# Designing a minibinder against ribosomal protein bS6

The target was bS6, a protein of the small ribosomal subunit, from an unclassified member of the Enterobacteriaceae. The binding site spanned one face and one edge of its β-sheet, together with neighboring loops and helices.

Target sequence: MRYYEIVLMINPDQSNQINDILKYYKNFIQNNKGSITRLEDWGKRQLSYPILKLHKAHYILINIILNHNLIKNLEKNIKNNEKIIRYLIIKTKTERKDVSYILKSKDERQERRNDIVKTI

Starting binder, 69 residues: DEDEDDFEIEFYDSETNEVYKVNPNGETDGSPEDLIQFFADFLKLGIFKYTSDAFKRFMKKLKKELEEQ

This is the structural model for those sequences.
Amino acid sequence: MRYYEIVLMINPDQSNQINDILKYYKNFIQNNKGSITRLEDWGKRQLSYPILKLHKAHYILINIILNHNLIKNLEKNIKNNEKIIRYLIIKTKTERKDVSYILKSKDERQERRNDIVKTI
Amino acid sequence: DEDEDDFEIEFYDSETNEVYKVNPNGETDGSPEDLIQFFADFLKLGIFKYTSDAFKRFMKKLKKELEEQ
């Protein structure tokens, strides 16, 4: 069992199907004896540059526990989903359950992107 | 001992239909320009702040290559 952090960038025209997409991947992970430790909906966000002529994407954060022999099957499934325009998978050393920086900033007030400016 | 996750980070771009991997040493087969554009939106979100040391080394290398261009 390994810990993974997944960010999905979904075509914003499919935002009304987000719950169906999430239900599908929840079931996929659970049917493979995995667990979801964190799930956050980051909403539609402006892209730094257009992707497939899209200027926004719907971002979803998912943290999972999954057998490393099955991560390739999840990758194939995500890649074959035409609604997902990009994905990012990070192997993490620990389980992550706490609210992400993005949602903490959004809860209190509009984040001024202080951390992003420091990173760039 | 069958390890199918030989990456620290894997990412996919539907425009290229390519899967890119960053290994535990921070090495990748993606070009610096393509990787910078790909990660620009994720860097804005600050999601890499708590990632592994291998990824931090990768990001330092990528920033250095950008500054040299």

The binder's first strand paired with the target's backbone at Tyr87, Ile89 and Lys91, while its first two helices reached toward the target's Met9, Trp42, Ser48 and Tyr101. All structures and binding effects here were predicted by computation, and none was measured. Each trial altered the best design so far, called the working design, and was compared with it.

## Trial 1

Ile9Val and Tyr50Lys together left predicted binding about level, and neither was kept. In the binder's first strand, Val9 still packed on target Ile90 and also met Leu88. In its second helix, Lys50 retained a backbone hydrogen bond to target Arg96 but lost the tyrosine's packing on Arg96 and Tyr101. That packing seemed dispensable, unless the valine compensated.

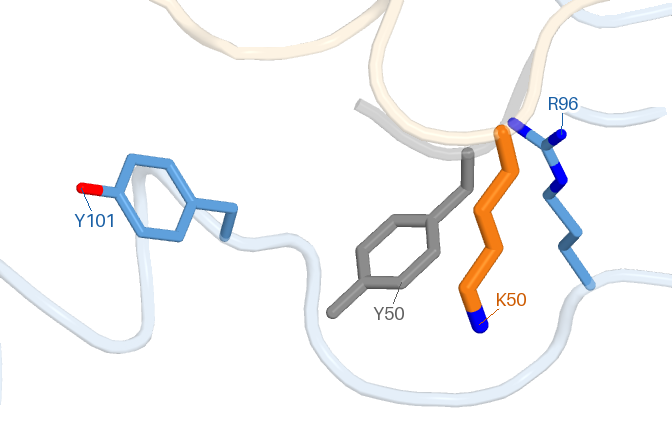
Tyr50Lys near target Arg96 and Tyr101, with the old side chain in gray, the new one in orange and target residues in blue. Here and below, any dashes link polar atoms that lie close in one sampled model; the text counts only contacts that most of the models share.

## Trial 2

Thr51Leu came out ahead in the prediction and became the working design. The threonine, in a binder loop, had packed only on target Ile90, whereas leucine also reached Glu5 and Val7. Binder Phe55 gained a contact with target Leu88, though binder Leu45 lost some packing. A longer, nonpolar side chain probably covered this largely hydrophobic sheet face better.

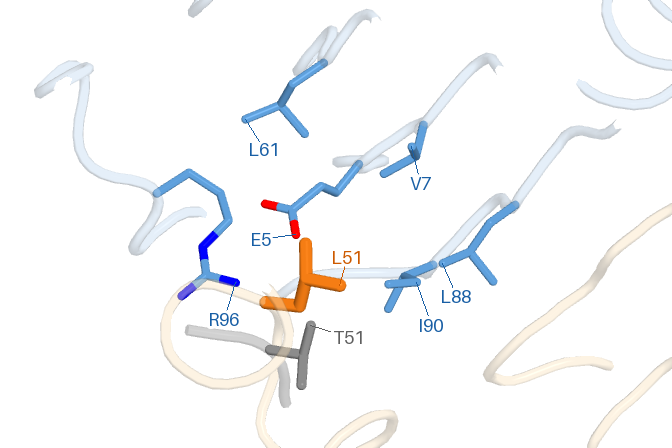
Thr51Leu with target Glu5, Val7, Leu88 and Ile90, the old binder overlaid on the new pose.

## Trial 3

Glu2Val, Glu15Lys, Phe39Ile and Asp41Ala were strongly disfavored by the calculation and were dropped. In the binder's first helix, Ala41 met target Met9 and Tyr59 but gave up the aspartate's hydrogen bonds to Ser48, while Ile39 lost the phenylalanine's contact with target Leu88. Binder Lys15 only grazed target Leu52, and binder Val2 gained a backbone hydrogen bond to target His68. The lost interactions may have mattered, but no single change could be blamed.

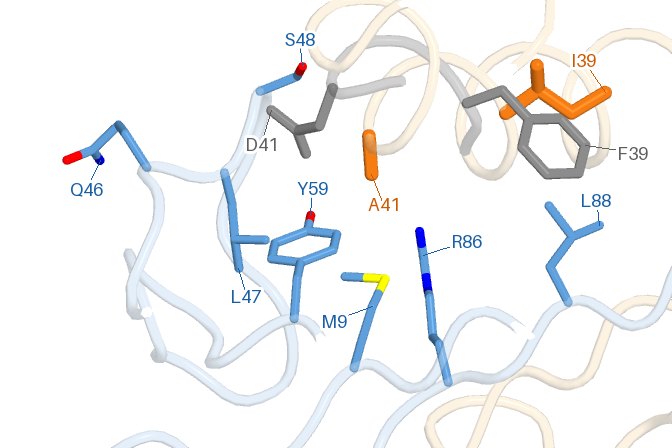
Asp41Ala and Phe39Ile, with target residues including Met9, Ser48, Tyr59 and Leu88.

## Trial 4

Ser52Trp was predicted to impair binding severely, so the serine stayed. This binder loop residue had lain just within reach of target Glu5, Ile90, Thr92 and Arg96. Tryptophan found no lasting contact, and the binder shifted, losing hydrogen bonds to target Tyr87 and Arg86. The large ring probably could not fit where serine had sat.

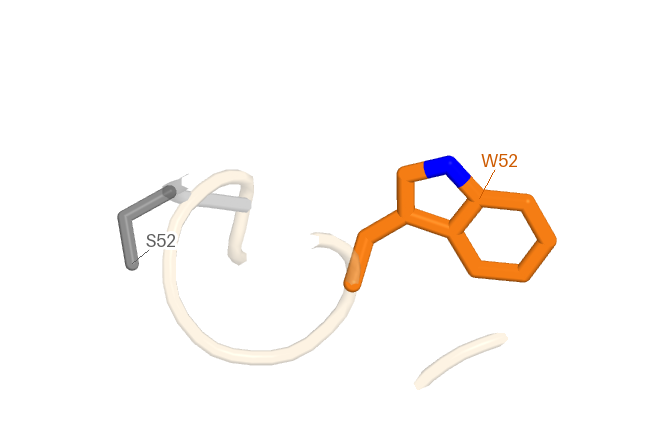
Ser52Trp, with the old binder overlaid on the new pose and no target residue near enough to draw.

## Trial 5

Glu10Ile, Tyr12Phe, Phe38Leu and Leu45Pro performed much like the working design in silico and were not adopted. Binder Ile10 removed a like-charge pairing with target Glu75 but also a hydrogen bond to Tyr87, possibly an even trade. Binder Phe12 preserved the packing on target Lys79 and Tyr87, and both strand positions kept their backbone pairing. In the binder's helices, Leu38 and Pro45 lost packing on target Arg86 and Arg45, respectively.

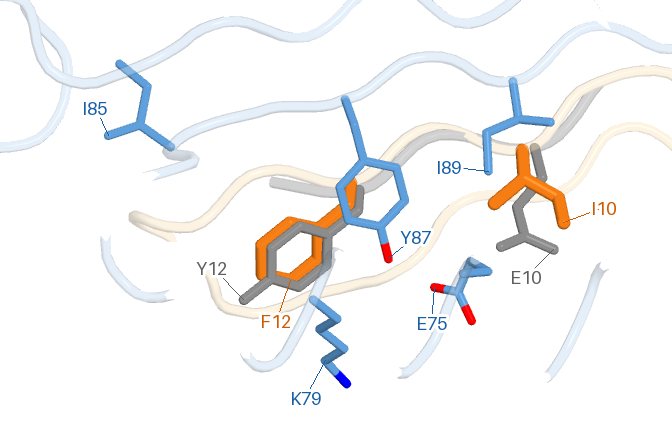
Glu10Ile and Tyr12Phe beside target Glu75, Lys79, Tyr87 and Ile89.

## Trial 6

Glu10Tyr, Tyr12Thr, Asp41Met and Leu45Ile fell far behind in the prediction and were discarded. The complex could not be placed reliably, so there were no new contacts to interpret. The set removed both the binder's ring against target Lys79 and Tyr87 and its polar partner for target Ser48, either of which might have contributed.

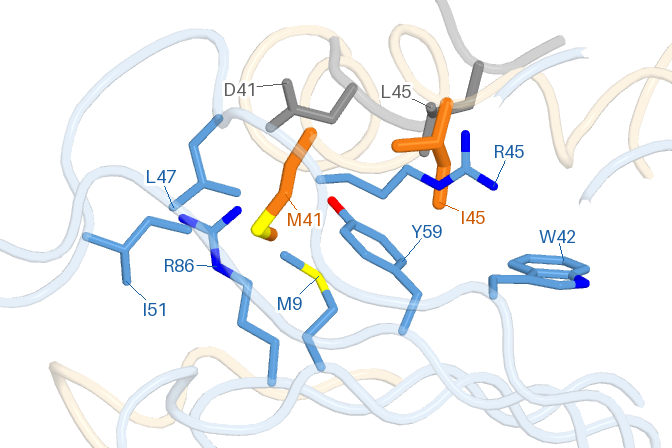
Asp41Met and Leu45Ile near target Trp42, Arg45, Leu47 and Tyr59, the variant overlaid on the earlier pose.

## Trial 7

The calculation favored Glu4Tyr, Tyr12Phe, Asp41Asn and Tyr50Ser, and all four entered the working design. Binder Asn41 traded the aspartate's bonds to target Ser48 for a hydrogen bond to the Tyr49 backbone. Binder Ser50 packed on target Trp42 and hydrogen-bonded to the backbone of Tyr101 and Ile102, where tyrosine had only packed. Binder Tyr4 touched target Asn69 in place of His68, and binder Phe12 kept the old contacts. Small polar groups reaching exposed backbone offered a plausible explanation, though no change was tested alone.

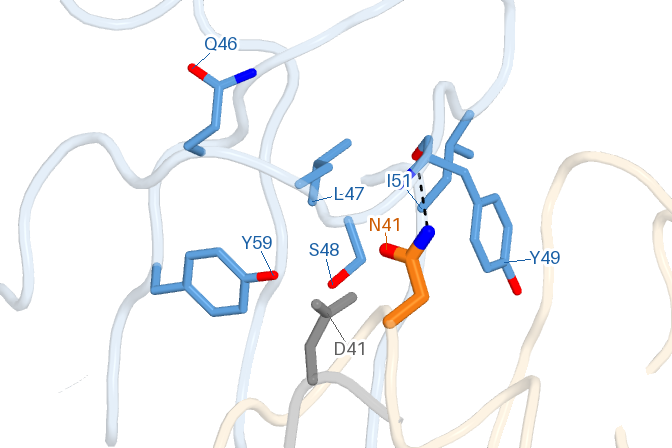
Asp41Asn with target Leu47, Ser48, Tyr49 and Tyr59.

## Trial 8

Ile9Tyr and Glu10Lys were expected to reduce affinity sharply and were rejected. Binder Lys10 turned the like-charge pairing with target Glu75 into a salt bridge, but lost the glutamate's packing and hydrogen bond with Tyr87. Binder Tyr9 still touched target Ile90. Since trial 5 had tolerated losing that hydrogen bond, the contacts did not readily explain the drop; tyrosine may have been too bulky where isoleucine and valine fitted.

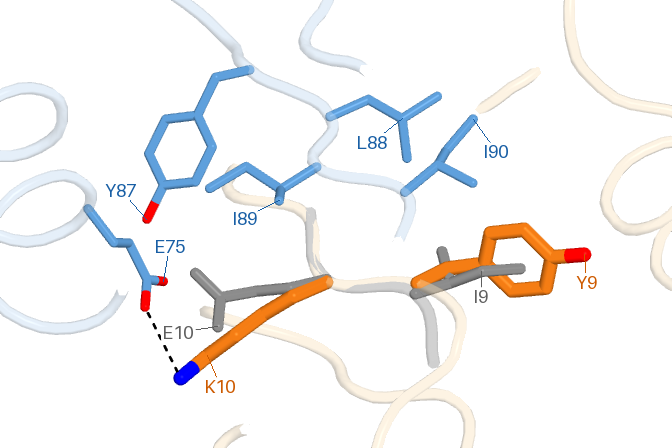
Glu10Lys and Ile9Tyr with target Glu75, Tyr87 and Ile90.

## Trial 9

Asp3Gln and Asp13His underperformed badly in silico, and both aspartates stayed. Binder Asp3, in the N-terminal loop, had formed a salt bridge with target Arg2, and binder Asp13, in the first strand, had formed one with target Arg86. Glutamine made no stable contact, and histidine only brushed Arg86. Removing negative charge opposite arginines was a likely cause, although the two effects were not separated.

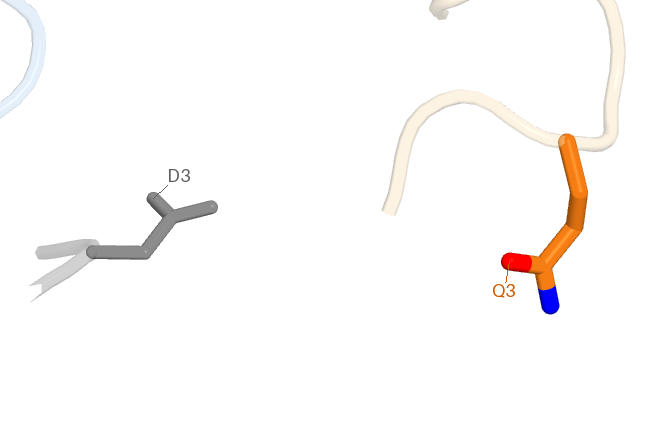
Asp3Gln, with the old binder overlaid on the new pose and no target residue within drawing range.

## Trial 10

Phe11Met, Phe42Lys, Leu51Phe and Ser52Gly came out far behind in the prediction and were set aside. No trustworthy pose emerged. Binder Phe11 had packed on target Leu88, and binder Phe42 on Met9, Tyr59, Arg86 and Leu88, so a lysine there may have buried a charge. The binder loop changes could also have contributed: Leu51 now touched the target only lightly, but Ser52 had contacted target Glu5 and Arg96.

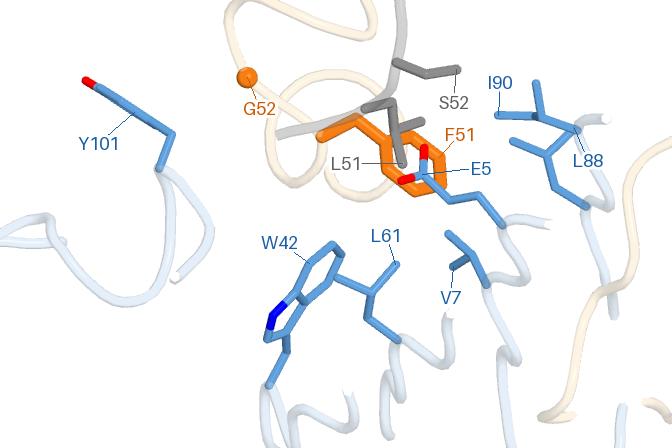
Leu51Phe and Ser52Gly near target Glu5, Val7, Leu88 and Ile90, the variant overlaid on the earlier pose.

## Trial 11

Ile36Met and Lys49Arg made little difference to predicted affinity and were not retained. Binder position 36, in the first helix, had no consistent target contact with either side chain. Binder Arg49 packed on target Tyr101 as lysine had and added a hydrogen bond, which brought no evident benefit.

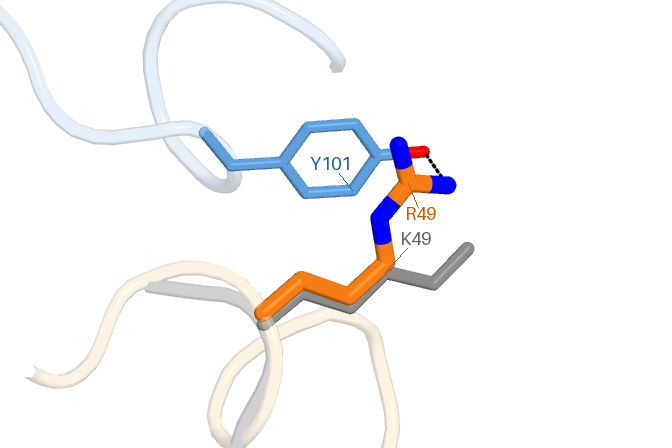
Lys49Arg beside target Tyr101.

## Trial 12

The calculation was essentially indifferent to Leu43Val and Leu45Glu, so the working design stood. Binder Val43 lost a marginal contact with target Leu88. Binder Glu45 exchanged the leucine's packing on target Thr119 for a salt bridge with target Arg45. Together with the proline in trial 5, this suggested a fairly permissive position.

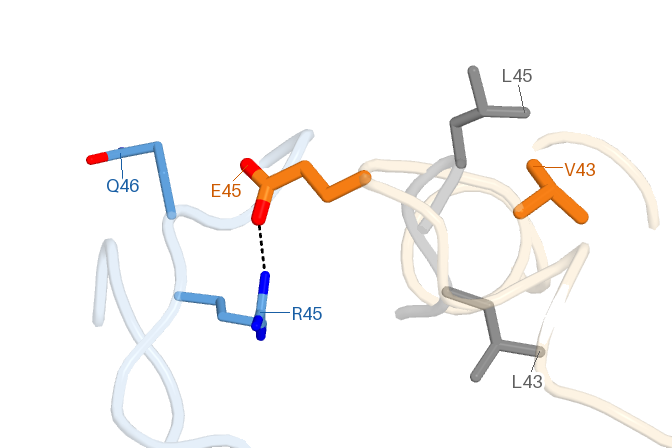
Leu45Glu and Leu43Val with target Arg45 and Gln46, the old binder overlaid on the new pose.

## Trial 13

Asn41Phe and Ile47Met were predicted to impair binding greatly, and the pair was dropped. Binder Phe41 packed on target Arg45 and Tyr59 but lost the asparagine's hydrogen bond to the Tyr49 backbone. Binder Met47, in the second helix, kept target Trp42 and lost Tyr59. As with alanine and methionine earlier, a nonpolar residue at binder position 41 accompanied a large setback.

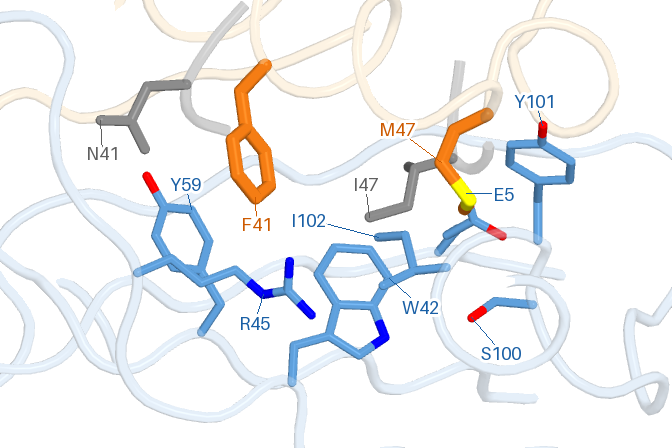
Asn41Phe and Ile47Met with target Trp42, Arg45 and Tyr59, the old binder overlaid on the new pose.

## Trial 14

Ile47Met alone came out about even in the prediction and was not kept. The methionine retained the isoleucine's contacts with target Trp42 and Tyr59 and added Arg45 and Ile102, while binder Asp3 lost its salt bridge to target Arg2. This pointed to Asn41Phe as the main liability in trial 13, at least alongside methionine. It also hinted that Asp13His had mattered more than Asp3Gln in trial 9.

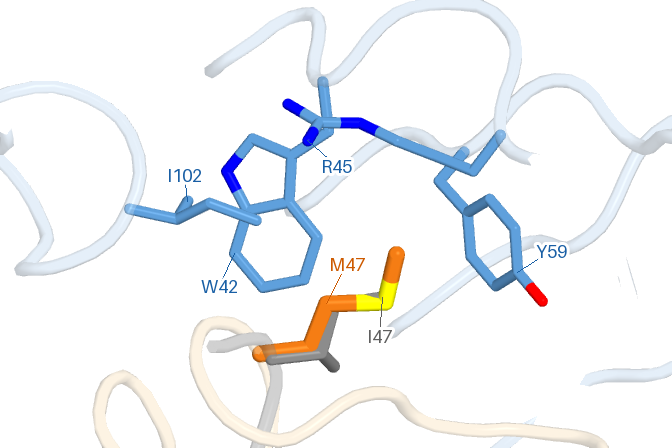
Ile47Met among target Trp42, Arg45, Tyr59 and Ile102.

## Trial 15

With Tyr4Val, expected affinity hardly moved, and the tyrosine remained. Valine in this binder loop packed on target His68 as well as Asn69. An aromatic ring therefore seemed unnecessary here, making it less likely that the ring had driven the gain in trial 7.

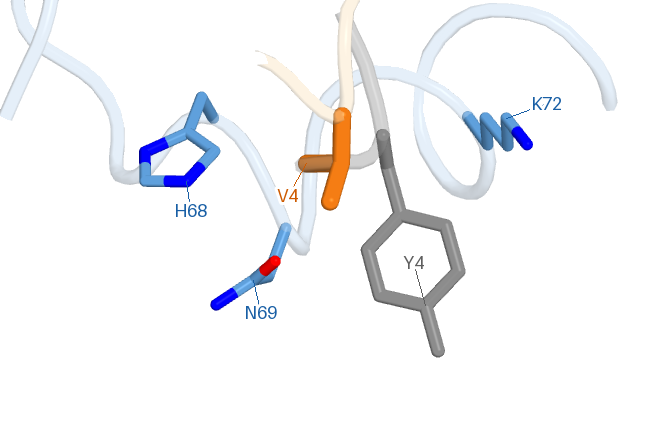
Tyr4Val near target His68, Asn69 and Lys72.

## Trial 16

Ser14Arg and Ala54Thr outperformed the working design in silico, and both were kept. Just past the binder's first strand, Arg14 preserved the serine's backbone pairing with target Ile85. It also packed on target Leu52 and Glu82 and hydrogen-bonded to the backbone of Lys79, Asn81 and Ile84, plausibly capping the end of a target helix. In the binder's third helix, Thr54 packed on target Ile90 and bonded to the Lys91 backbone, both of which alanine had scarcely reached. Either change, or both, could have supplied the gain.

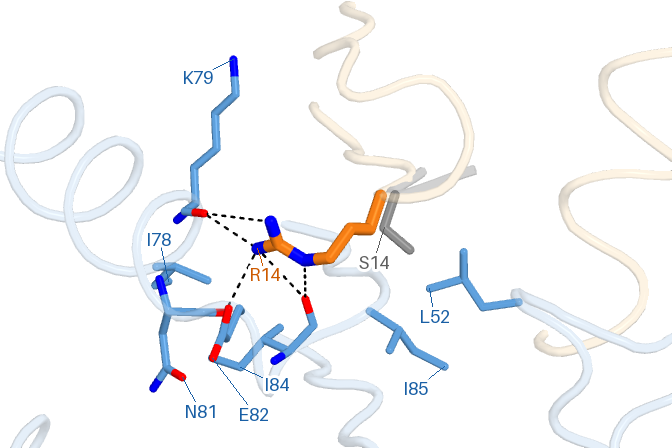
Ser14Arg with target Leu52, Lys79, Asn81, Glu82, Ile84 and Ile85.

## What this target wants from a binder

The best design overall carried Glu4Tyr, Tyr12Phe, Ser14Arg, Asp41Asn, Tyr50Ser, Thr51Leu and Ala54Thr. It came out far ahead of the start in the prediction, with a confidently modelled interface.

Final binder: DEDYDDFEIEFFDRETNEVYKVNPNGETDGSPEDLIQFFANFLKLGIFKSLSDTFKRFMKKLKKELEEQ

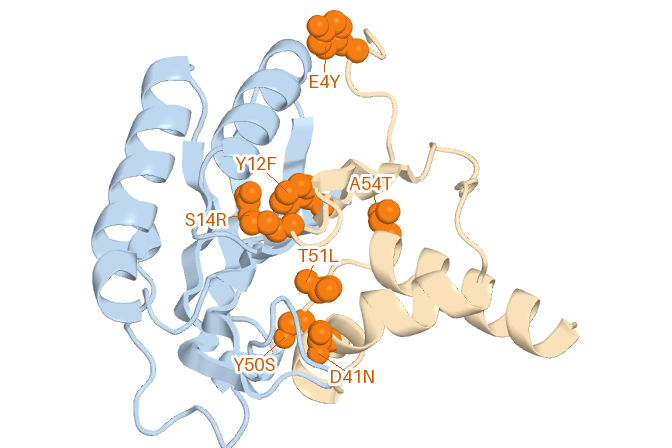
The final complex, with the target in pale blue, the binder in pale orange and side chains that differ from the start as orange spheres.

The predictions favored a binder strand paired along target Ile85 to Lys91, with an aromatic residue at binder position 12 and aspartate at 13 facing target Arg86. Hydrophobic binder residues at 9, 11, 42, 47 and 55 covered target Val7, Met9, Trp42, Tyr59, Leu88 and Ile90. Leucine at binder position 51 was the only individually demonstrated gain, though its contacts later faded.

Around that core, the favored designs offered hydrogen bonds to target backbone through binder Arg14, Asn41, Ser50 and Thr54, each introduced alongside other changes. Binder positions 4, 36, 45 and 49 tolerated substitution.

The calculations argued most directly against tryptophan at binder position 52 and a nonpolar residue at 41. Sets that removed binder Asp13, put lysine at 42, or combined tyrosine at 9 with lysine at 10 were also disfavored. New salt bridges to target Glu75 and Arg45 were not enough to improve predicted binding.